Design review of an antibody Fv against a ubiquitin Mut7-C domain-containing protein

The target is a ubiquitin Mut7-C domain-containing protein from Thermosediminibacteraceae, possibly a single domain of it.

Target sequence: MTKFIGHGMLEIYSKELHIAGEEKLSNVVRFLNIPENLQEHIVFIKGGKTLNDDDLIKDEDEVHFYIVPFGG

Starting Fv: VH: DVQLVESGGGLVQPGGSRKLSCAASGFTFSKYHMHWVRQAPEMGLEWVAYILKDGDYTYYGDTVKGRFTISRDNPKNTLFLQMTSLRSEDTAMYYCARVENDKDNPIYSFAYWGQGTSVTVSS VL: NIMLTQSPSSLAVSAGERVTMSCKSTQSVFLGKKNKNLLAWYQQKPGQSPKLLIYWASTRLSGVPDRFTGSGSGTDFTLTINSVQPEDLAVYYCHQNLFSSTFGGGTKLEIK

Predicted starting complex, target first:
């Protein structure tokens, strides 16, 4: 299972997903049910590095996500 | 010109409460996330909290989580920090701050700071 | 959370000397969307609010003198003052604002 761990008020969107093979982050994120108005403010982190939409997610990955403090 | 003016500091007893205000002018307040940053005497800067532009999301530093509440009144161009259960380690200068994140010039760092308001928690 | 460690904690130099100070993070501060490191440097003179000097690790804010240079990438960053002036007496803080907002402990610069 791939773990998606939300932080702060995003904790309620935390979820484990099964990913067969590899998937783009953008494809997987829509299964987290995050409100659309929040999505533009979120950064995803794997292995201490930010992810882009095209970055690949595998089963057994651990991905953290935060509302970014630099928005506005 | 962007201006941020903090107020509401002062002397308070341990376990007490205090509400800080930050009056904003010179920009469309409701378009920007806002932050509180503090600095204890003779110490470094510590980020405290932020609030999204519409007030729907808040996030707190670990040292204040559960005791402080950030809020905003967009019609009045005012940011707030409600502090409760105050401790001696909360003694600090409190600044409000704004990032610059213009579409054409995204800096994403605190380009604008107020002058600060001092809170002293003394037993 | 990302910790930022600054070194040295303080130093004293003569005017005109070159000063280098370090900021190291426990994790990358790289923001892939912008292909840049989201690391900033602030100057705080005695009795004043912090002022932004450098953003995106190496870009000077408009009005900041050319003697201030930011460099580095990944987890290791440096602020250099090429020829220190008396008005540069301050504490310098590094700051990351990527997914939690964190400041380094500061480097205090004194002029002999």
């Amino acid at each position: 299972m791939t773990k998606f761990i939300g932080h702060g008020m995003l904790e309620i969107y935390s979820k484990e997903l099964h990913i067969a093979g590899e998937e783009k982050l953008s494809n997987v994120v829509r299964f987290l049910n995050i409100p659309e108005n929040l999505q533009e403010h979120i950064v995803f982190i794997k292995g201490g590095k930010t992810l882009n939409d095209d970055d690949l997610i595998k089963d057994e990955d651990e991905v953290h996500f935060y509302i970014v403090p630099f928005g506005g | 010109d962007v201006q941020l003016v903090e107020s509401g500091g002062g002397l308070v007893q341990p376990g007490g409460s205090r509400k800080l205000s930050c009056a904003a002018s010179g920009f469309t307040f409701s378009k920007y996330h806002m932050h509180w940053v503090r600095q204890a005497p003779e110490m470094g800067l510590e980020w405290v909290a932020y609030i999204l532009k519409d007030g729907d999301y808040t996030y707190y530093g670990d040292t204040v989580k559960g005791r402080f509440t950030i809020s905003r009144d967009n019609p009045k161009n005012t940011l707030f920090l409600q502090m409760t259960s105050l401790r001696s380690e909360d003694t600090a200068m409190y600044y409000c701050a704004r990032v610059e994140n213009d579409k054409d010039n995204p800096i994403y760092s605190f380009a604008y700071w107020g002058q600060g308001t001092s809170v002293t928690v003394s037993s | 959370n990302i910790m930022l460690t600054q070194s040295p904690s303080s130093l004293a130099v003569s005017a005109g000397e070159r000063v280098t100070m370090s900021c190291k993070s426990t994790q990358s501060v790289f923001l892939g969307k912008k292909n840049k490191n989201l690391l900033a440097w602030y100057q705080q003179k005695p009795g004043q609010s912090p002022k932004l000097l450098i953003y995106w690790a190496s870009t000077r804010l408009s009005g900041v003198p050319d003697r201030f240079t930011g460099s580095g990438s990944g987890t290791d960053f440096t602020l250099t003052i090429n020829s220190v002036q008396p008005e540069d007496l301050a504490v310098y803080y590094c700051h990351q604002n990527l997914f939690s907002s964190t400041f380094g402990g500061g480097t205090k610069l004194e002029i002999k």

The site is mostly loop, taking in target H7 to L10, T50 to D53 and V68 to G72, with I45, Y66 and I67 contributed by strands. Binder residues carry HC or LC for heavy or light chain, numbered sequentially along each; unprefixed residues are the target's. All structures and binding effects here are computed, not measured.

Round 1 pairs HC H33S with LC F99P. In terms of predicted binding, this is neither a gain nor a loss, and the start remains the working design. Proline keeps the phenylalanine's contacts with I45 and Y66, while serine only grazes G71, where histidine rested.

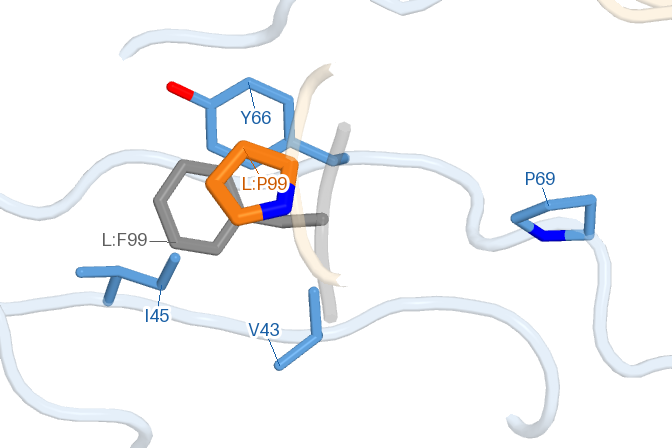
LC F99P near target I45 and Y66, with the old side chain gray, the new one orange and target residues blue. Here and below, any dashes link polar atoms that lie close in one sampled model; the text counts only contacts that most of the models share.

In round 2, the LC G32I, K33G and F99L edits reduce predicted affinity. Beforehand, LC G32 makes a backbone hydrogen bond to T50 and LC F99 lies against I45 and Y66. The variant cannot be placed reliably, so the cause stays open.

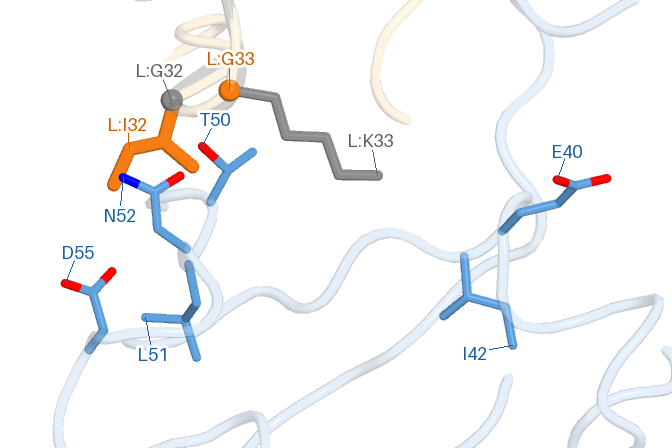
LC G32I and K33G, overlaid on the earlier pose, near target T50, L51 and N52.

For round 3, our model estimates that HC Y57L with HC T58M diminishes binding. The tyrosine hydrogen-bonds to the H7 backbone and covers M9 and I67. Leucine cannot supply that bond, a plausible cost, though there is no dependable pose to confirm it.

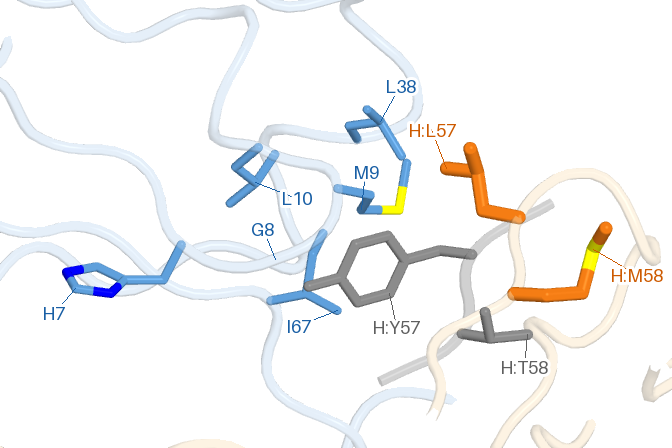
HC Y57L and T58M near target H7, M9 and I67.

Following LC F30L, K33R and L98E in round 4, predicted affinity decreases. LC F30 and LC L98 both engage T50 in the working design. Glutamate may put charge where a nonpolar contact is preferred, but the variant's position is too uncertain to tell.

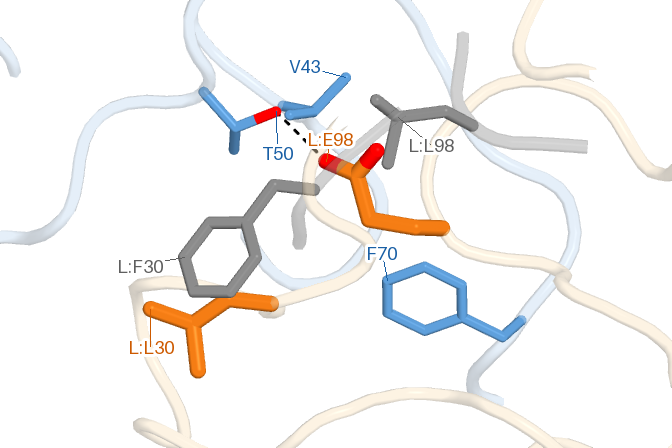
LC L98E and F30L near target V43, T50 and F70.

Introduced in round 5, LC L31Y leaves predicted affinity about the same and is not kept. Tyrosine meets F70 as leucine does, and the aromatic ring appears to add little.

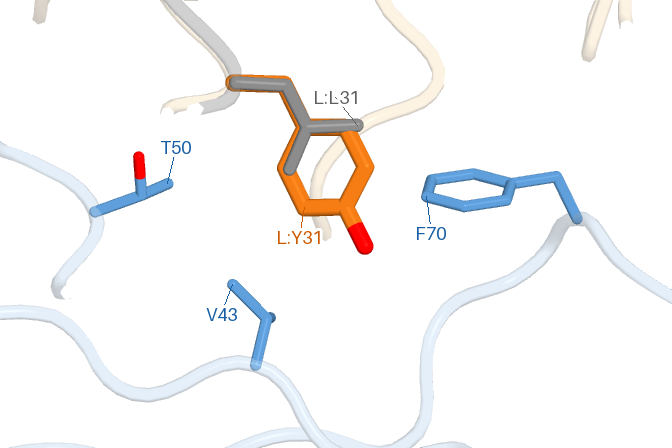
LC L31Y near target T50 and F70.

In terms of predicted binding, round 6's LC F99Y is an improvement, and it enters the working design. Both rings sit against I45 and Y66. The hydroxyl may suit a partly exposed position, but the unchanged contacts do not explain the gain.

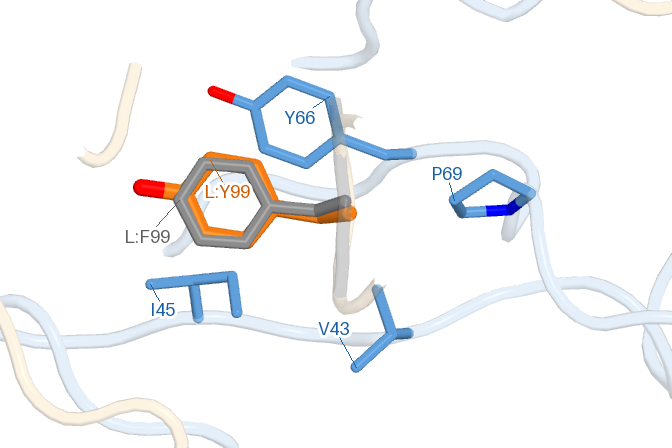
LC F99Y near target I45 and Y66.

In round 7, the HC L52I, HC D54V and LC G32A edits enhance predicted affinity and are carried forward. Alanine keeps the backbone bond to T50 and adds packing against T50 and L51. HC I52 trades contact with H41 for a light touch on I67, and HC V54 has no consistent partner. The added methyl is a likely contributor, though it is not tested alone.

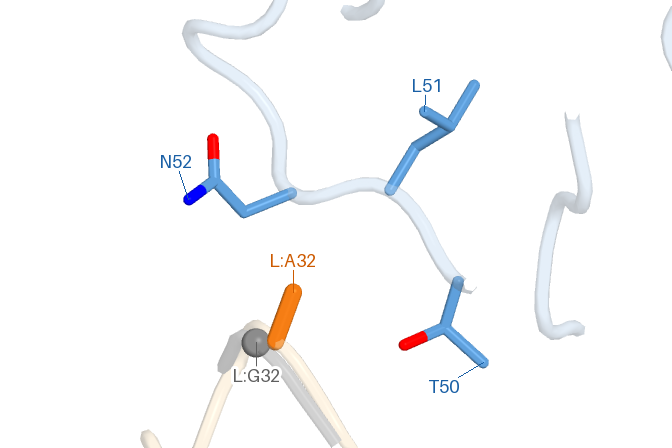
LC G32A near target T50, L51 and N52.

Our model estimates that LC L31T, in round 8, diminishes binding. Threonine loses the leucine's contact with F70 and merely brushes T50, while LC A32 slips off L51. The shorter, more polar side chain seems unable to reach the ring.

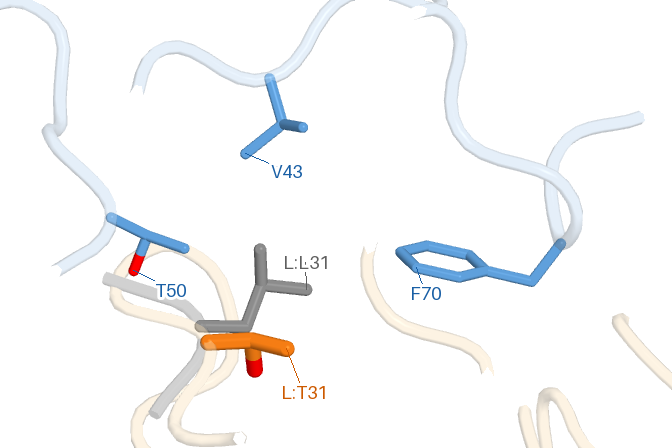
LC L31T near target T50 and F70.

Following HC H33V, HC Y108M and LC A32Y in round 9, predicted affinity falls below that of the working design. Valine still meets G71 and methionine still meets F70, but LC Y32 loses the alanine's contact with L51. That loss or the removal of an aromatic partner for F70 could be responsible.

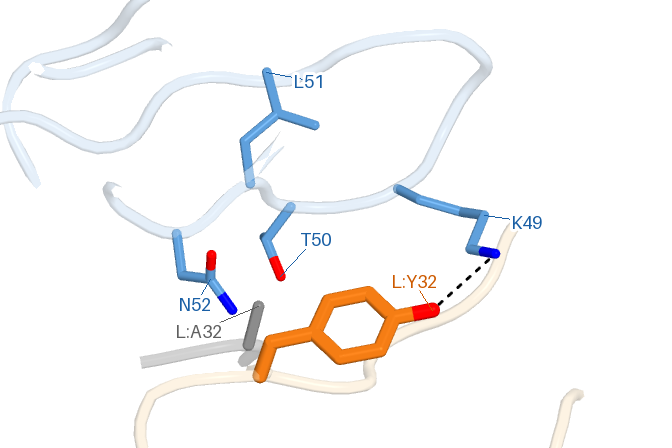
LC A32Y near target T50, L51 and N52.

Introduced in round 10, LC L38Y gives a predicted affinity that is severely compromised. The leucine lies against F70, and the variant finds no credible pose. Tyrosine may be too bulky for the space beside that ring.

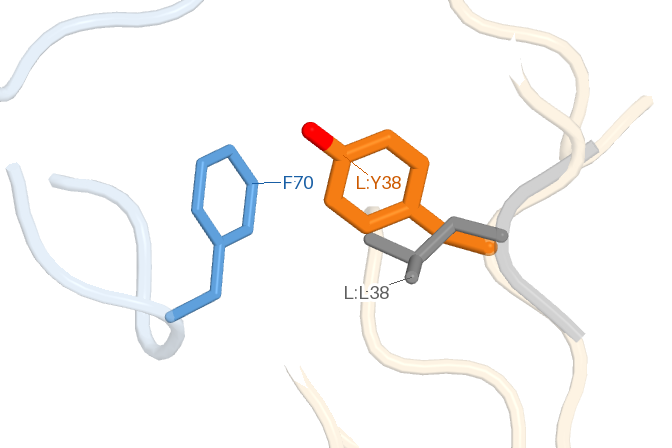
LC L38Y, overlaid on the earlier pose, near target F70.

Round 11 combines HC H33T with LC L61E, an improvement in predicted binding, and both are kept. Threonine only skims P69 and G71, where histidine pressed on G71, and LC position 61 has no lasting target contact before or after. The contacts leave this gain unexplained.

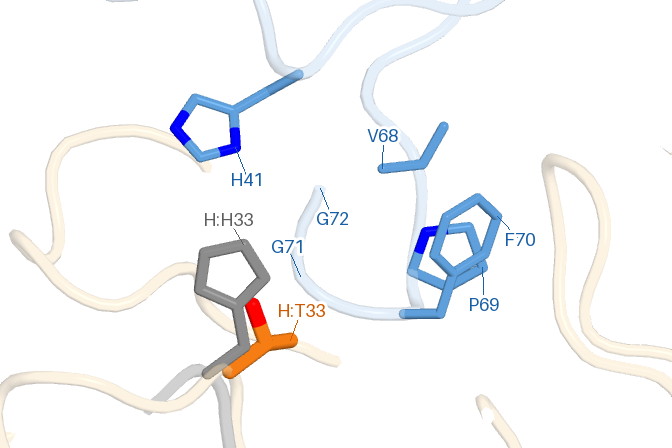
HC H33T near target P69, F70 and G71.

In round 12, the HC T33P, LC L31S and LC A32I edits sharply reduce predicted affinity. Proline reaches F70 and isoleucine spreads over T50, L51 and N52, yet serine gives up the leucine's hold on F70. This echoes round 8, although proline may also strain its loop.

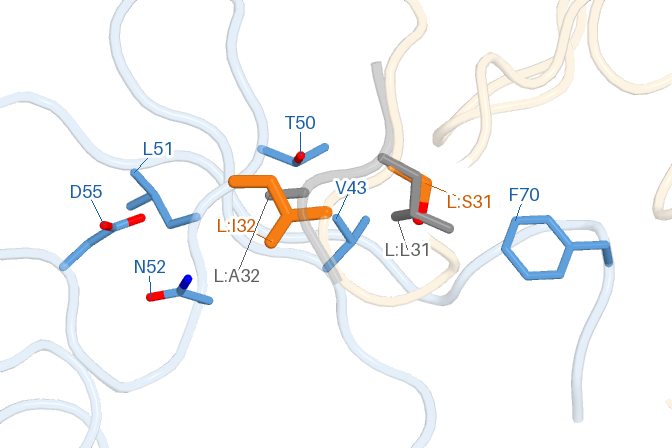
LC A32I and L31S near target T50, L51, N52 and F70.

For round 13, our model estimates that HC Y57L with LC Y99F diminishes binding. Both positions keep their packing partners, but the hydrogen bond to H7 disappears, as does one from HC N101 to the F70 backbone. Since this also undoes round 6, either tyrosine could matter.

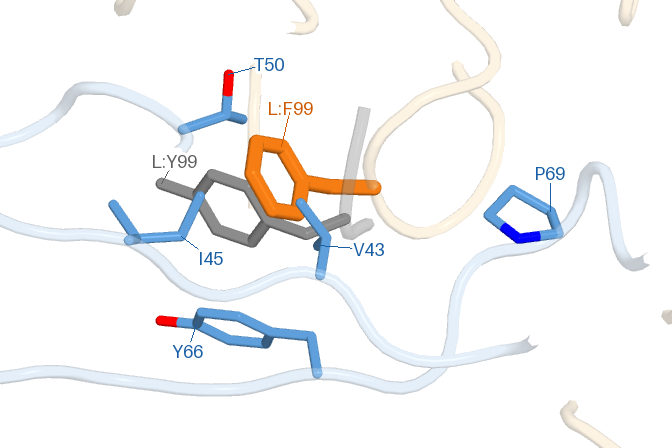
LC Y99F near target I45 and Y66.

Following HC Y50N, HC V99I and LC L38P in round 14, predicted affinity decreases steeply. Asparagine bonds to the backbone of P69 instead of I67. HC I99 stays on F70 and LC N97 joins it, but LC P38 scarcely reaches that residue, and LC L31 and HC N101 let go of it. Disruption around F70 probably contributes.

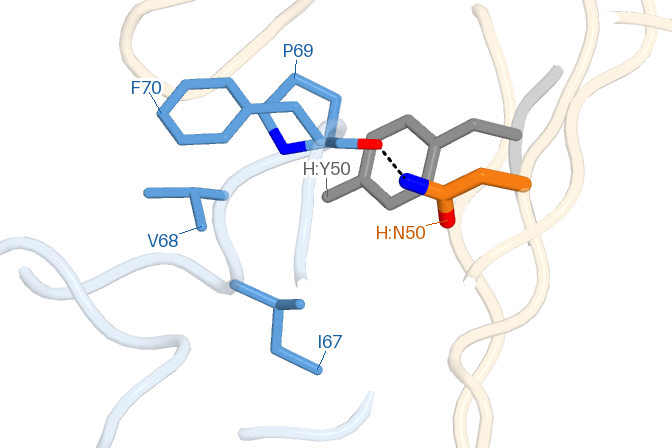
HC Y50N near target I67, P69 and F70.

Introduced alone in round 15, HC T58Q conserves predicted affinity and is not adopted. Both threonine and glutamine make only glancing contact with M9, consistent with a peripheral position.

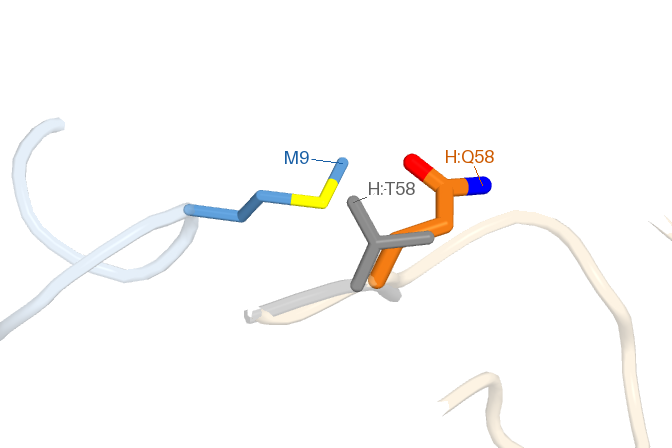
HC T58Q near target M9.

Round 16 brings HC D56G, HC T58Q and LC S101V, an improvement in predicted binding that becomes the working design. Valine adds a nonpolar contact with P69 that serine lacked, both HC positions stay at the fringe of M9, and HC Y59 takes over I67 from HC Y57. As HC T58Q is neutral alone, the valine or glycine more likely drives the gain.

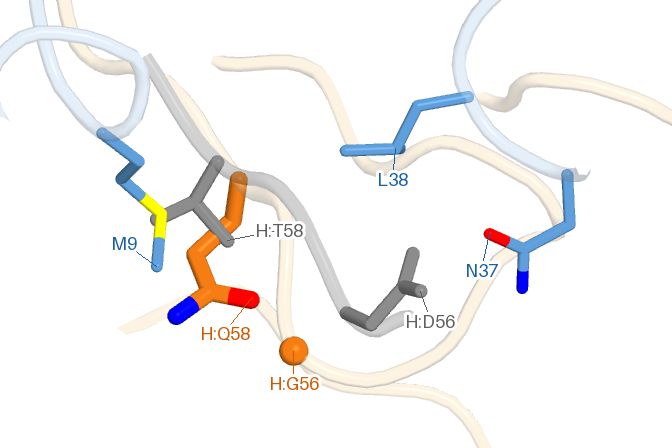
HC D56G and T58Q near target M9, N37 and L38.

In round 17, the HC Y108L, LC N37Y and LC L38I edits greatly reduce predicted affinity. HC L108 still meets F70 and LC Y37 remains off the target, but LC I38 loses the leucine's contact with F70. Side-chain shape may matter here, though the edits are not separated.

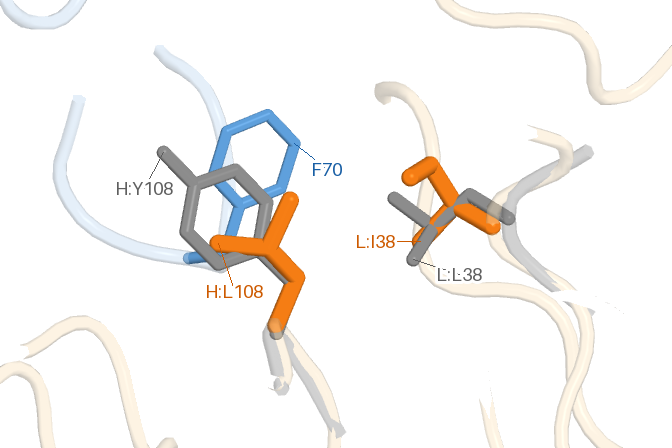
HC Y108L and LC L38I near target F70.

The best design is that of round 16, carrying HC H33T, L52I, D54V, D56G and T58Q with LC G32A, L61E, F99Y and S101V. It is predicted to bind far better than the start, with moderate confidence in the modelled interface.

Final Fv: VH: DVQLVESGGGLVQPGGSRKLSCAASGFTFSKYTMHWVRQAPEMGLEWVAYIIKVGGYQYYGDTVKGRFTISRDNPKNTLFLQMTSLRSEDTAMYYCARVENDKDNPIYSFAYWGQGTSVTVSS VL: NIMLTQSPSSLAVSAGERVTMSCKSTQSVFLAKKNKNLLAWYQQKPGQSPKLLIYWASTRESGVPDRFTGSGSGTDFTLTINSVQPEDLAVYYCHQNLYSVTFGGGTKLEIK

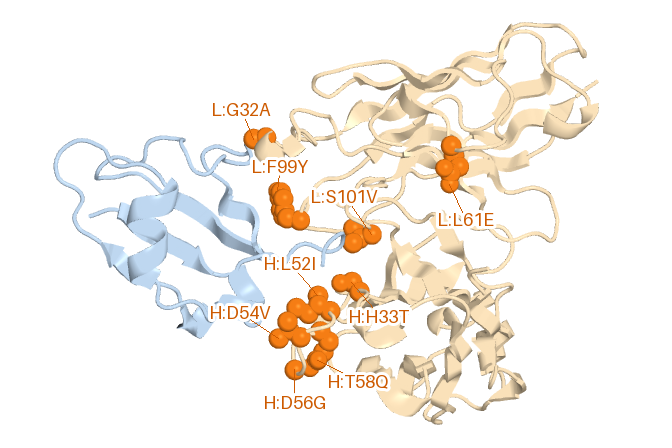
The final complex, with the target pale blue, the binder pale orange and side chains changed from the start as orange spheres.

The predictions favor a hydrophobic enclosure for target F70, built from LC L31, LC L38, HC V99 and HC Y108. LC position 31 accepts leucine or tyrosine, whereas every variant replacing LC L38 fares far worse. Next to this, HC Y50, HC H35 and HC N101 offer hydrogen bonds to the backbone of I67, P69 and F70, and LC V101 gives P69 a small nonpolar partner.

Elsewhere they favor tyrosine at LC position 99 against I45 and Y66, and alanine at LC position 32 against T50 and L51. In the final model, HC I52, V54 and Y57 cover the surface around target M9, L38 and H41, and HC K53 forms a salt bridge with E40; HC Y57 no longer shows its bond to H7. The predictions argue against short polar residues at LC position 31 and tyrosine at LC position 38 and, on evidence from combined edits only, against bulk at LC position 32, leucine at HC position 57, and giving up the tyrosines at HC positions 50 and 108.